# Reading a nanobody interface on a cytochrome c oxidase subunit

The target, a eukaryotic cytochrome c oxidase subunit or one domain of it: MTVKLETAPRDRRVPTQNQAKACYMYYNSWHQCKYDFSEDEPQCKKLNTWAHAMCPDEWFERWEAQREAGTYAGPVPGEKEGGH

The starting nanobody: QVQLVESGGGSVQAGGSLRLSCAASGNVSRIEEMGWFRQGPGKEREGVASIYTQLGKTYYTDSVKGRFTISQDNAKNTIYLQMNSLKPEDTAMYFCAGARYVILEEIDEKYYAYWGRGTQVTVSS

Backbone model:
Amino acid sequence: MTVKLETAPRDRRVPTQNQAKACYMYYNSWHQCKYDFSEDEPQCKKLNTWAHAMCPDEWFERWEAQREAGTYAGPVPGEKEGGH
Amino acid sequence: QVQLVESGGGSVQAGGSLRLSCAASGNVSRIEEMGWFRQGPGKEREGVASIYTQLGKTYYTDSVKGRFTISQDNAKNTIYLQMNSLKPEDTAMYFCAGARYVILEEIDEKYYAYWGRGTQVTVSS
Repeated sequence: MTVKLETAPRDRRVPTQNQAKACYMYYNSWHQCKYDFSEDEPQCKKLNTWAHAMCPDEWFERWEAQREAGTYAGPVPGEKEGGH
Repeated sequence: QVQLVESGGGSVQAGGSLRLSCAASGNVSRIEEMGWFRQGPGKEREGVASIYTQLGKTYYTDSVKGRFTISQDNAKNTIYLQMNSLKPEDTAMYFCAGARYVILEEIDEKYYAYWGRGTQVTVSS
């Protein structure tokens, strides 16, 4: 078990409740970290890596699209209340 | 606004134990991680222990591993630091702190936005 690569995580695997919490936590933390520092900050880069590793691709892509559209339900750095 | 209030500091003989508490109030939903920092006489402030409030995952600085335990209330508004086998070098002002995101694999005050006033721990030989 030197390297345990999922060669193709190809089915729609639904994360466990703890994995889903971790995914959401790393994803939101990444955006808050970037807002507070920058994309180049080592911790922020690490958070991005951990979020991509934990989150299903479709959740990540959906959340990014929601942020671009102003409809993301989770925390948005710098926003006083809700979205557009 | 978030307010953090530490308690439980005091004086104890080497080898003794103390339990610190930190109660968070205000907009606590903004807090993703809480931790303990300490500053000894003439020293820079250093990280001691941290906990991800949603998952309960913990980190410790090497000098306290096996001796200190960070924990939280189920409501996640209060964290604790159980300090066992105390040594004179553990003497410091202990601060509770909170961050708006989790910090991976380290305890670094740079990323913490909310701070308590501190509680003094003195360990005599």

Numbering is sequential along each chain, with no antibody scheme. Every structure and every verdict on binding here comes from computation, not experiment.

The site is mostly helical. The target offers nonpolar surface at Met25, Tyr26, Cys33, Phe37, Leu47 and Trp50, polar groups at Ser29, Gln32 and Gln43, and charges at Asp36, Glu41 and Lys46. The binder meets it mainly through CDR3. Each trial is compared with the reference, the best design so far, and its mutations carry forward only if it ranks higher.

## CDR3 on the target's helices

Does mutating tyrosine 101 to tryptophan and leucine 104 to phenylalanine impair binding? Yes, predicted binding is impaired. Trp101 reaches the target's Phe37, Gln43 and Leu47 and hydrogen-bonds to Asp36, while Phe104 keeps leucine's partners. Yet the binder's Ile103 and Glu105 lose their contacts, so the larger rings may displace their neighbours.

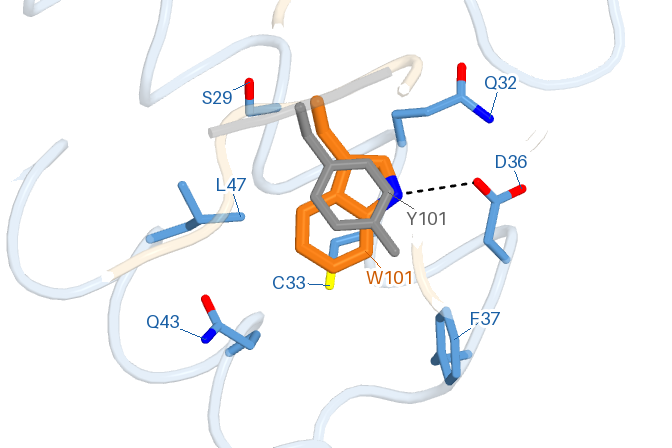
Tyrosine 101 (gray) to tryptophan (orange), with target residues including Asp36, Phe37 and Leu47 in blue. In every panel, a dashed line is a polar contact in that particular model; the discussion ignores those that don't recur across predictions.

Does changing leucine 55 to isoleucine and tyrosine 111 to phenylalanine give the target a stronger partner? Yes, a stronger one in the prediction, and it becomes the reference. Ile55 still meets the target's Lys21, Ala22 and Met25. Phe111 stays against Phe37, Glu41 and Gln43 but gives up the hydrogen bond to Glu41. That bond seems dispensable, though the contacts do not explain the gain.

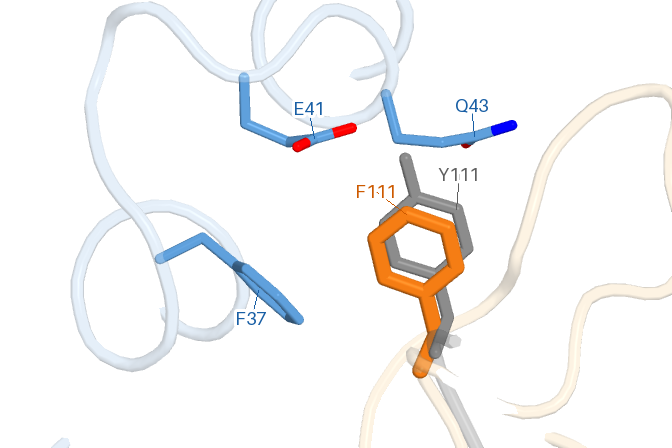
Tyrosine 111 to phenylalanine, beside target Phe37, Glu41 and Gln43.

Judge glutamate 32 to lysine with leucine 104 to tyrosine: does binding drop? Yes, predicted binding drops steeply. The binder's Glu32 only grazes the target, whereas Leu104 nestles among the target's Tyr26, Lys46, Leu47 and Trp50. The variant cannot be placed reliably, leaving no new contacts to read.

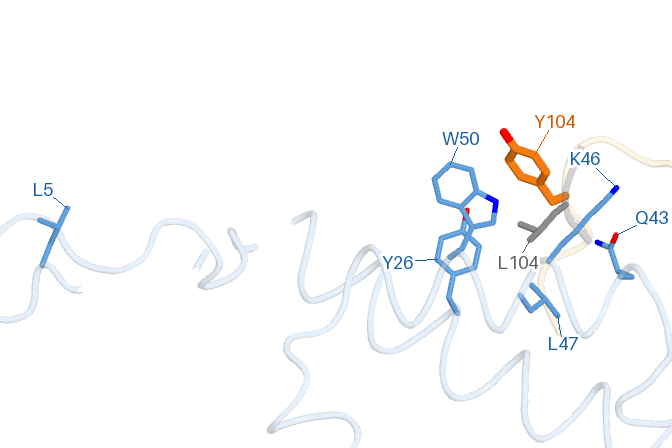
Leucine 104 to tyrosine, near target Tyr26, Leu47 and Trp50.

If we change leucine 104 to alanine and glutamate 105 to aspartate, does the binder hold on any differently? Yes, it is predicted to lose much of its hold, and its placement is uncertain. Shorter side chains could sacrifice both leucine's packing and glutamate's salt bridge to the target's Lys46.

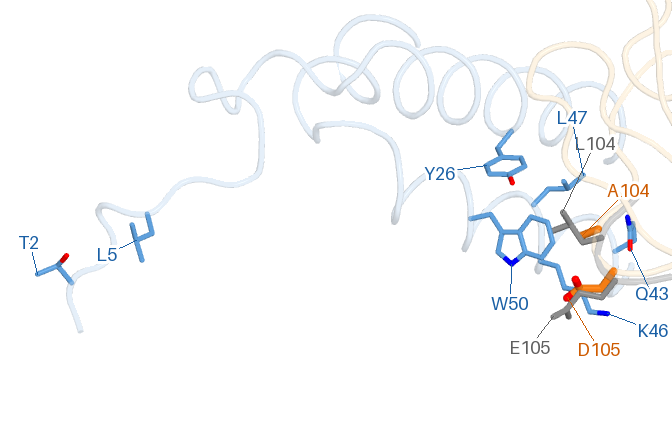
Leucine 104 to alanine and glutamate 105 to aspartate, near target Lys46 and Trp50.

Does mutating leucine 104 to arginine and phenylalanine 111 to tyrosine impair binding? Yes, severely in the model, which finds no dependable arrangement. The starting design accommodates Tyr111, so suspicion falls on Arg104, which brings a charge to a largely nonpolar patch.

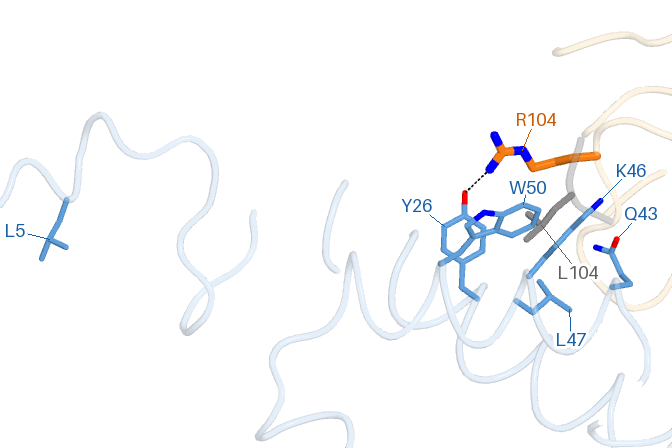
Leucine 104 to arginine, near target Tyr26, Lys46 and Trp50.

## CDR3 and its neighbouring loops

Do tyrosine 59 to tryptophan and leucine 104 to phenylalanine make a stronger partner? No, a weaker one is predicted. Binder position 59 loses its faint touch on the target's Trp50. Phe104 retains leucine's contacts, but the binder's Ile103 and Glu106 part from the target's Gln43, and its Glu105 from Trp50. Again, a ring at 104 accompanies losses nearby.

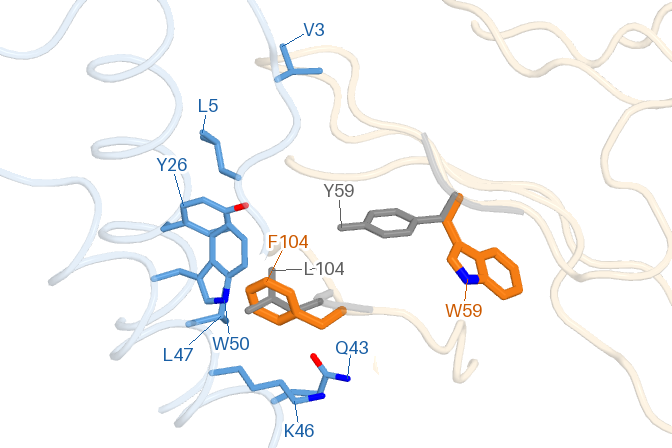
Leucine 104 to phenylalanine and tyrosine 59 to tryptophan, with target Tyr26, Gln43 and Trp50.

Consider arginine 30 to serine with threonine 53 to isoleucine: does binding drop? No, predicted binding holds about steady, and the reference stays. Ser30 gives up arginine's contact with the target's Pro75 and its salt bridge to Glu81, while neither residue at 53 engages the target consistently. That peripheral salt bridge appears to contribute little.

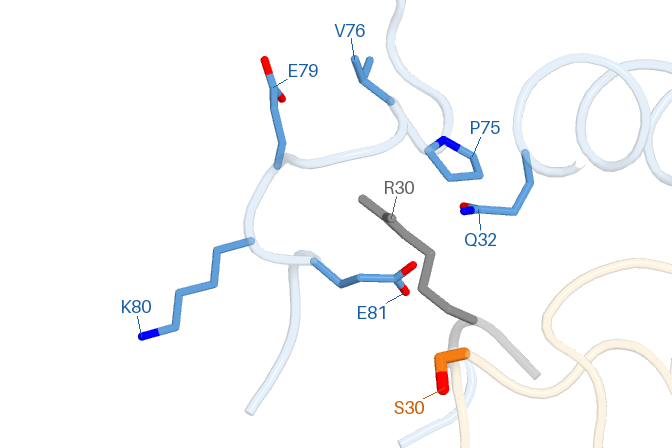
Arginine 30 to serine, near target Pro75, Glu79 and Glu81.

If we change tyrosine 52 to methionine and leucine 104 to tyrosine, does the hold differ? Yes, the modelled hold is far weaker. Met52 still rests on the target's Met25, but Tyr104 loses Tyr26 and Leu47, and the binder's Glu105 disengages. A bulky, polar-tipped ring probably fits poorly in leucine's place.

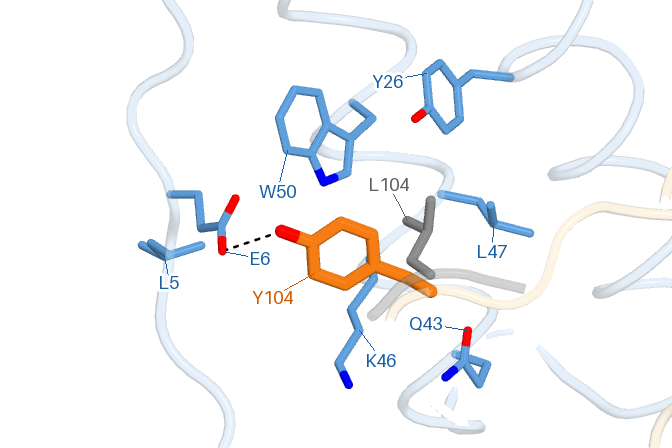
Leucine 104 to tyrosine, with target Tyr26, Lys46, Leu47 and Trp50.

Does mutating tyrosine 101 to phenylalanine and valine 102 to leucine impair binding? No, it improves predicted binding, and this variant becomes the reference. Phe101 trades contact with the target's Asp36 for Leu47. Leu102 keeps Met25, Tyr26 and the backbone hydrogen bond to the target's Ser29, and now also lies against that serine. The binder's Gln54 replaces its Tyr52 on Met25. Snugger nonpolar packing is a plausible cause, though neither mutation is tested alone.

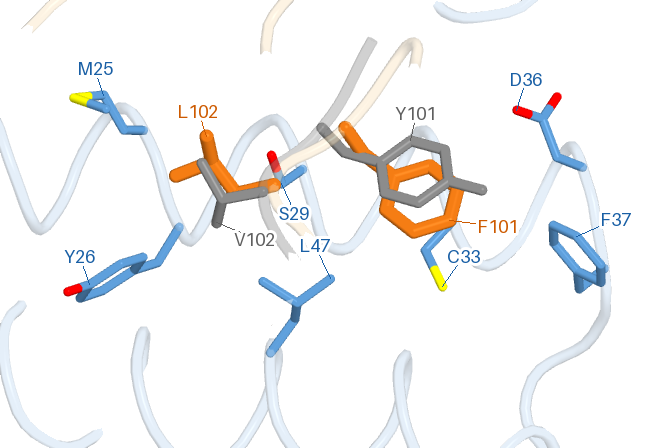
Tyrosine 101 to phenylalanine and valine 102 to leucine, with target Met25, Ser29, Phe37 and Leu47.

Would asparagine 27 to tryptophan with phenylalanine 101 to aspartate give a stronger partner? No, a much weaker one is expected. Binder position 27 touches the target's Glu81 either way. Asp101 hydrogen-bonds to the backbone of the target's Cys33, but loses Ser29, Phe37 and Leu47 and sits near Asp36. Lost packing and charge repulsion likely outweigh the new bond.

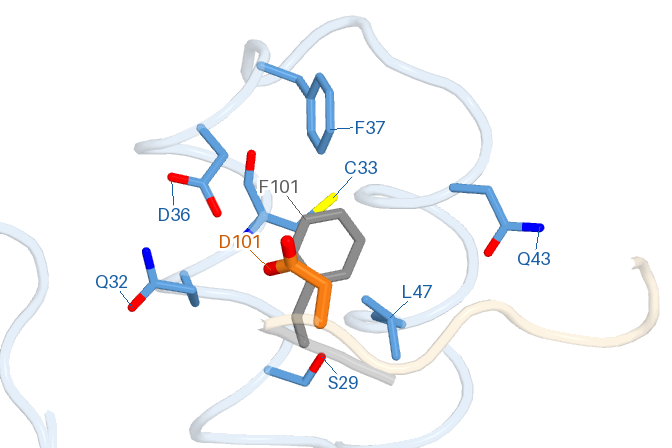
Phenylalanine 101 to aspartate, near target Cys33, Asp36 and Phe37.

Judge the binder's serine 29 to phenylalanine with leucine 104 to arginine: does binding drop? Yes, computed binding falls sharply. Phe29 gains the target's Glu81, and Arg104 hydrogen-bonds to Tyr26 but leaves Lys46 and Leu47. Backbone bonding to the target's Gln43 shifts to binder residues 102 and 103, while Glu105 and Glu106 lose their contacts, suggesting a displaced loop.

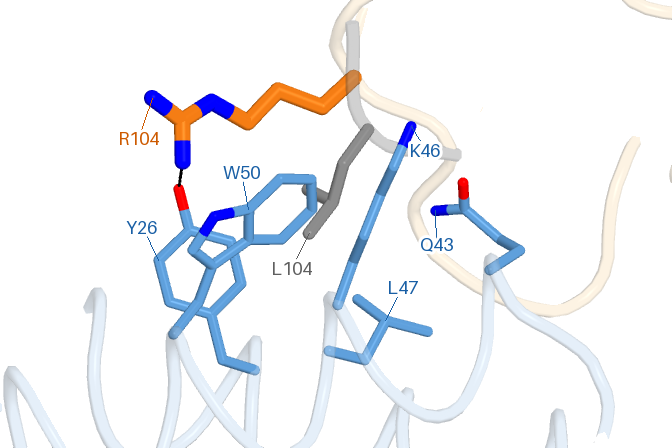
Leucine 104 to arginine, with target Tyr26, Gln43 and Trp50.

## The surface around the target's Phe37

If we change isoleucine 55 to threonine and lysine 110 to phenylalanine, does the binder hold on differently? Yes, far less well in the prediction, with no trustworthy placement. In the reference, Ile55 covers the target's Lys21 and Met25, while Lys110 lies on Phe37 and pairs with Glu41. Threonine offers less nonpolar surface and phenylalanine cannot form a salt bridge, so either could matter.

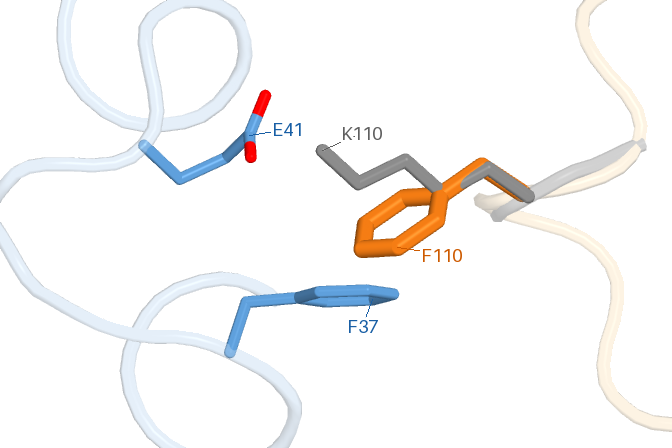
Lysine 110 to phenylalanine, laid onto the reference's pose beside target Phe37 and Glu41.

Does mutating leucine 104 to lysine and phenylalanine 111 to leucine impair binding? Yes, predicted binding is greatly impaired. Lys104 keeps only the target's Trp50, and Leu111 no longer reaches Glu41. The binder's Glu105, Glu106 and Lys110 also lose contacts, so the disturbance seems to spread along CDR3.

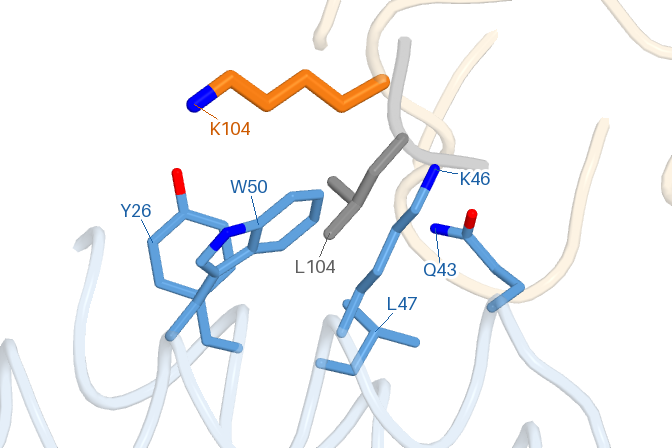
Leucine 104 to lysine, near target Lys46, Leu47 and Trp50.

Can arginine 100 to glutamate with phenylalanine 111 to glycine make a stronger partner? No, the model gives a far weaker one. Arginine's salt bridge to the target's Asp36 gives way to neighbouring negative charges. Glycine has no side chain to lay against the target's Phe37, Glu41 and Gln43. Both changes plausibly hurt.

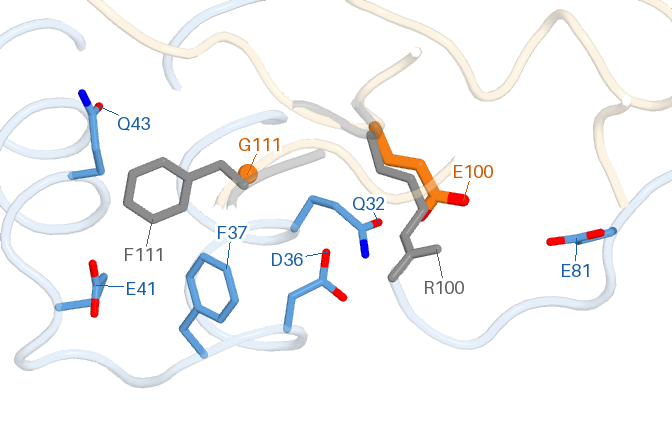
Arginine 100 to glutamate and phenylalanine 111 to glycine, with target Asp36, Phe37 and Glu41.

## The surface around the target's Tyr26 and Leu47

Consider arginine 30 to alanine with leucine 102 to arginine: does binding drop? Yes, predicted binding drops. Binder position 30 only skims the target before and after. Arg102 keeps Tyr26 and the backbone hydrogen bond but loses packing against the target's Met25 and Ser29, and the binder's Ile55 leaves Lys21. The binder's Tyr52 returns to Met25, apparently without making up the difference.

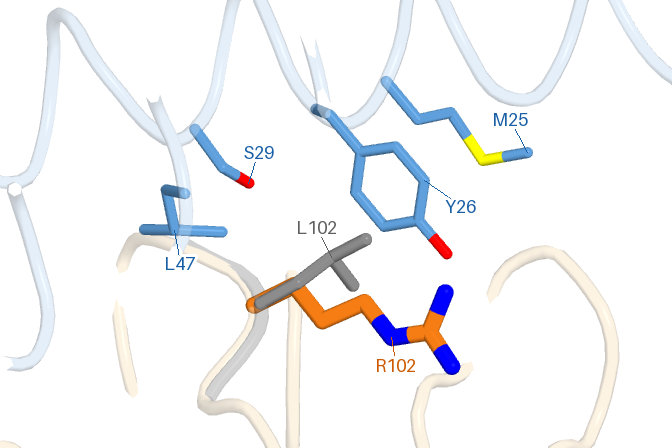
Leucine 102 to arginine, near target Met25, Tyr26 and Ser29.

If we change phenylalanine 101 to tyrosine and leucine 102 to tyrosine, does the hold differ? Yes, it is predicted to weaken greatly, and no reliable complex emerges. An earlier reference differs from this variant only in having valine at 102, which implicates Tyr102. Its ring may be too large for the space beside the target's Met25, Tyr26 and Ser29.

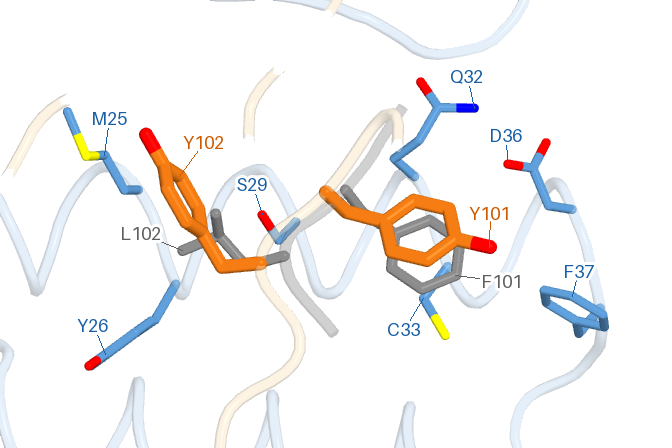
Phenylalanine 101 to tyrosine and leucine 102 to tyrosine, with target Met25, Tyr26 and Phe37.

Does mutating phenylalanine 101 to leucine and leucine 102 to glutamine impair binding? Yes, modelled binding suffers heavily. Leu101 falls short of the target's Phe37 and Leu47, and Gln102 stops packing against Met25 and Ser29. The binder's Lys110 also leaves Phe37. Shorter reach at 101 and added polarity at 102 may both contribute.

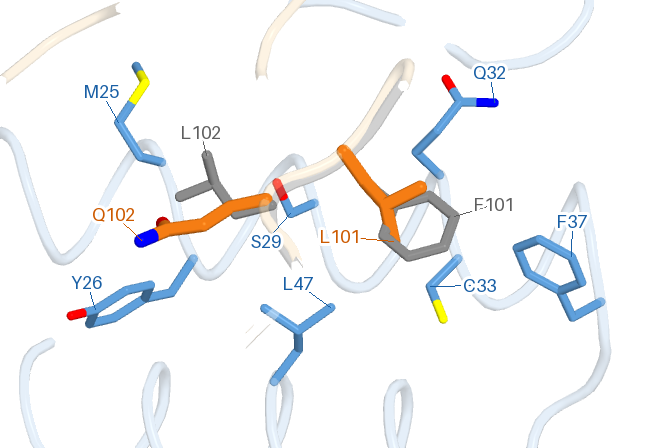
Phenylalanine 101 to leucine and leucine 102 to glutamine, with target Met25, Phe37 and Leu47.

Do leucine 104 to aspartate and phenylalanine 111 to arginine give a stronger partner? No, a far weaker one is predicted, whose position on the target is unresolved. Both mutations put charge where nonpolar side chains meet the target's aromatic rings, and burying it would probably be costly.

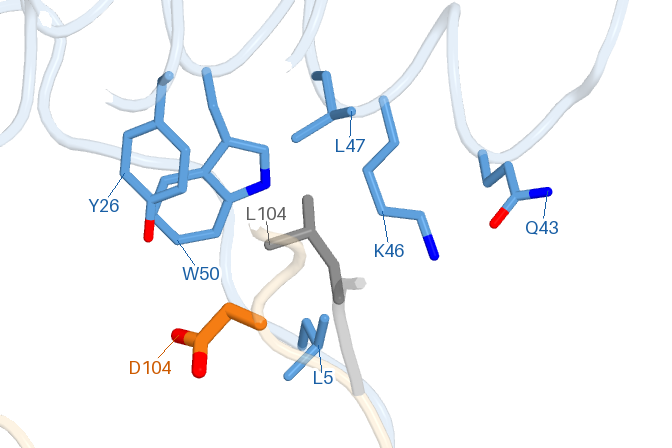
Leucine 104 to aspartate, near target Tyr26, Leu47 and Trp50.

Judge phenylalanine 101 to valine with leucine 104 to phenylalanine: does binding drop? Yes, predicted binding drops a long way. Val101 reaches only the target's Gln32 and Cys33. Phe104 loses Lys46 and the backbone bond to Gln43, and the binder's Glu105 disengages. Extra bulk at 104 does not seem to compensate for less at 101.

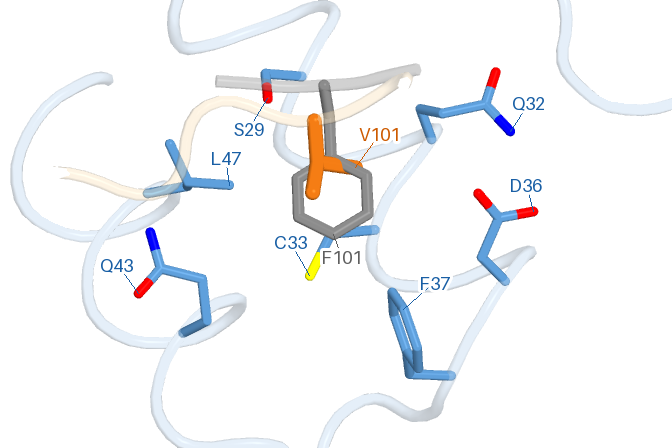
Phenylalanine 101 to valine, near target Gln32, Cys33 and Phe37.

## The whole interface

The best design overall: QVQLVESGGGSVQAGGSLRLSCAASGNVSRIEEMGWFRQGPGKEREGVASIYTQIGKTYYTDSVKGRFTISQDNAKNTIYLQMNSLKPEDTAMYFCAGARFLILEEIDEKFYAYWGRGTQVTVSS

It carries leucine 55 to isoleucine, tyrosine 101 to phenylalanine, valine 102 to leucine and tyrosine 111 to phenylalanine. Its predicted binding is far better than the starting design's, and its interface is modelled with confidence.

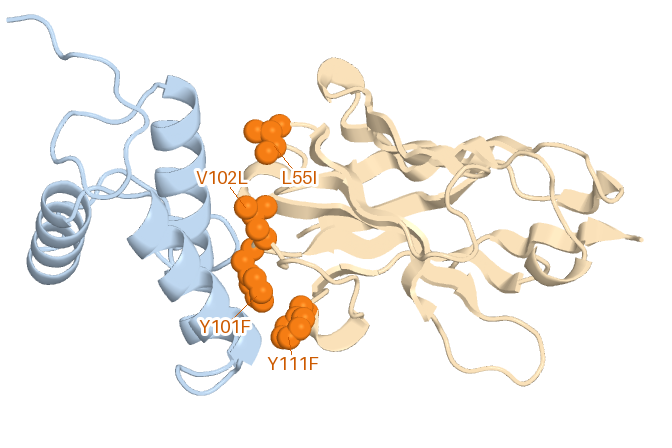
The final complex, with the target pale blue, the binder pale orange and the mutated side chains as orange spheres.

So what does this target want? The predictions favor a CDR3 with nonpolar side chains of the right shape: phenylalanine at 101 reaching the target's Phe37 and Leu47, leucine at 102 on Met25 and Tyr26, leucine at 104 among Tyr26, Leu47 and Trp50, and phenylalanine at 111 against Phe37. In CDR2, Ile55 adds cover for the target's Met25.

Around this core, the favored design keeps salt bridges from the binder's Arg100, Glu105 and Lys110 to the target's Asp36, Lys46 and Glu41 respectively, along with hydrogen bonds to the target's Ser29 and Gln43. Binder positions 30 and 53 look more tolerant.

The predictions argue against charge at 101, 102 or 104, smaller side chains at 101 or 111, tyrosine or glutamine at 102, and acids facing the target's Asp36. Every variant that replaces Leu104 ranks lower. Because the mutations come in pairs, most of these preferences are inferences from recurring patterns.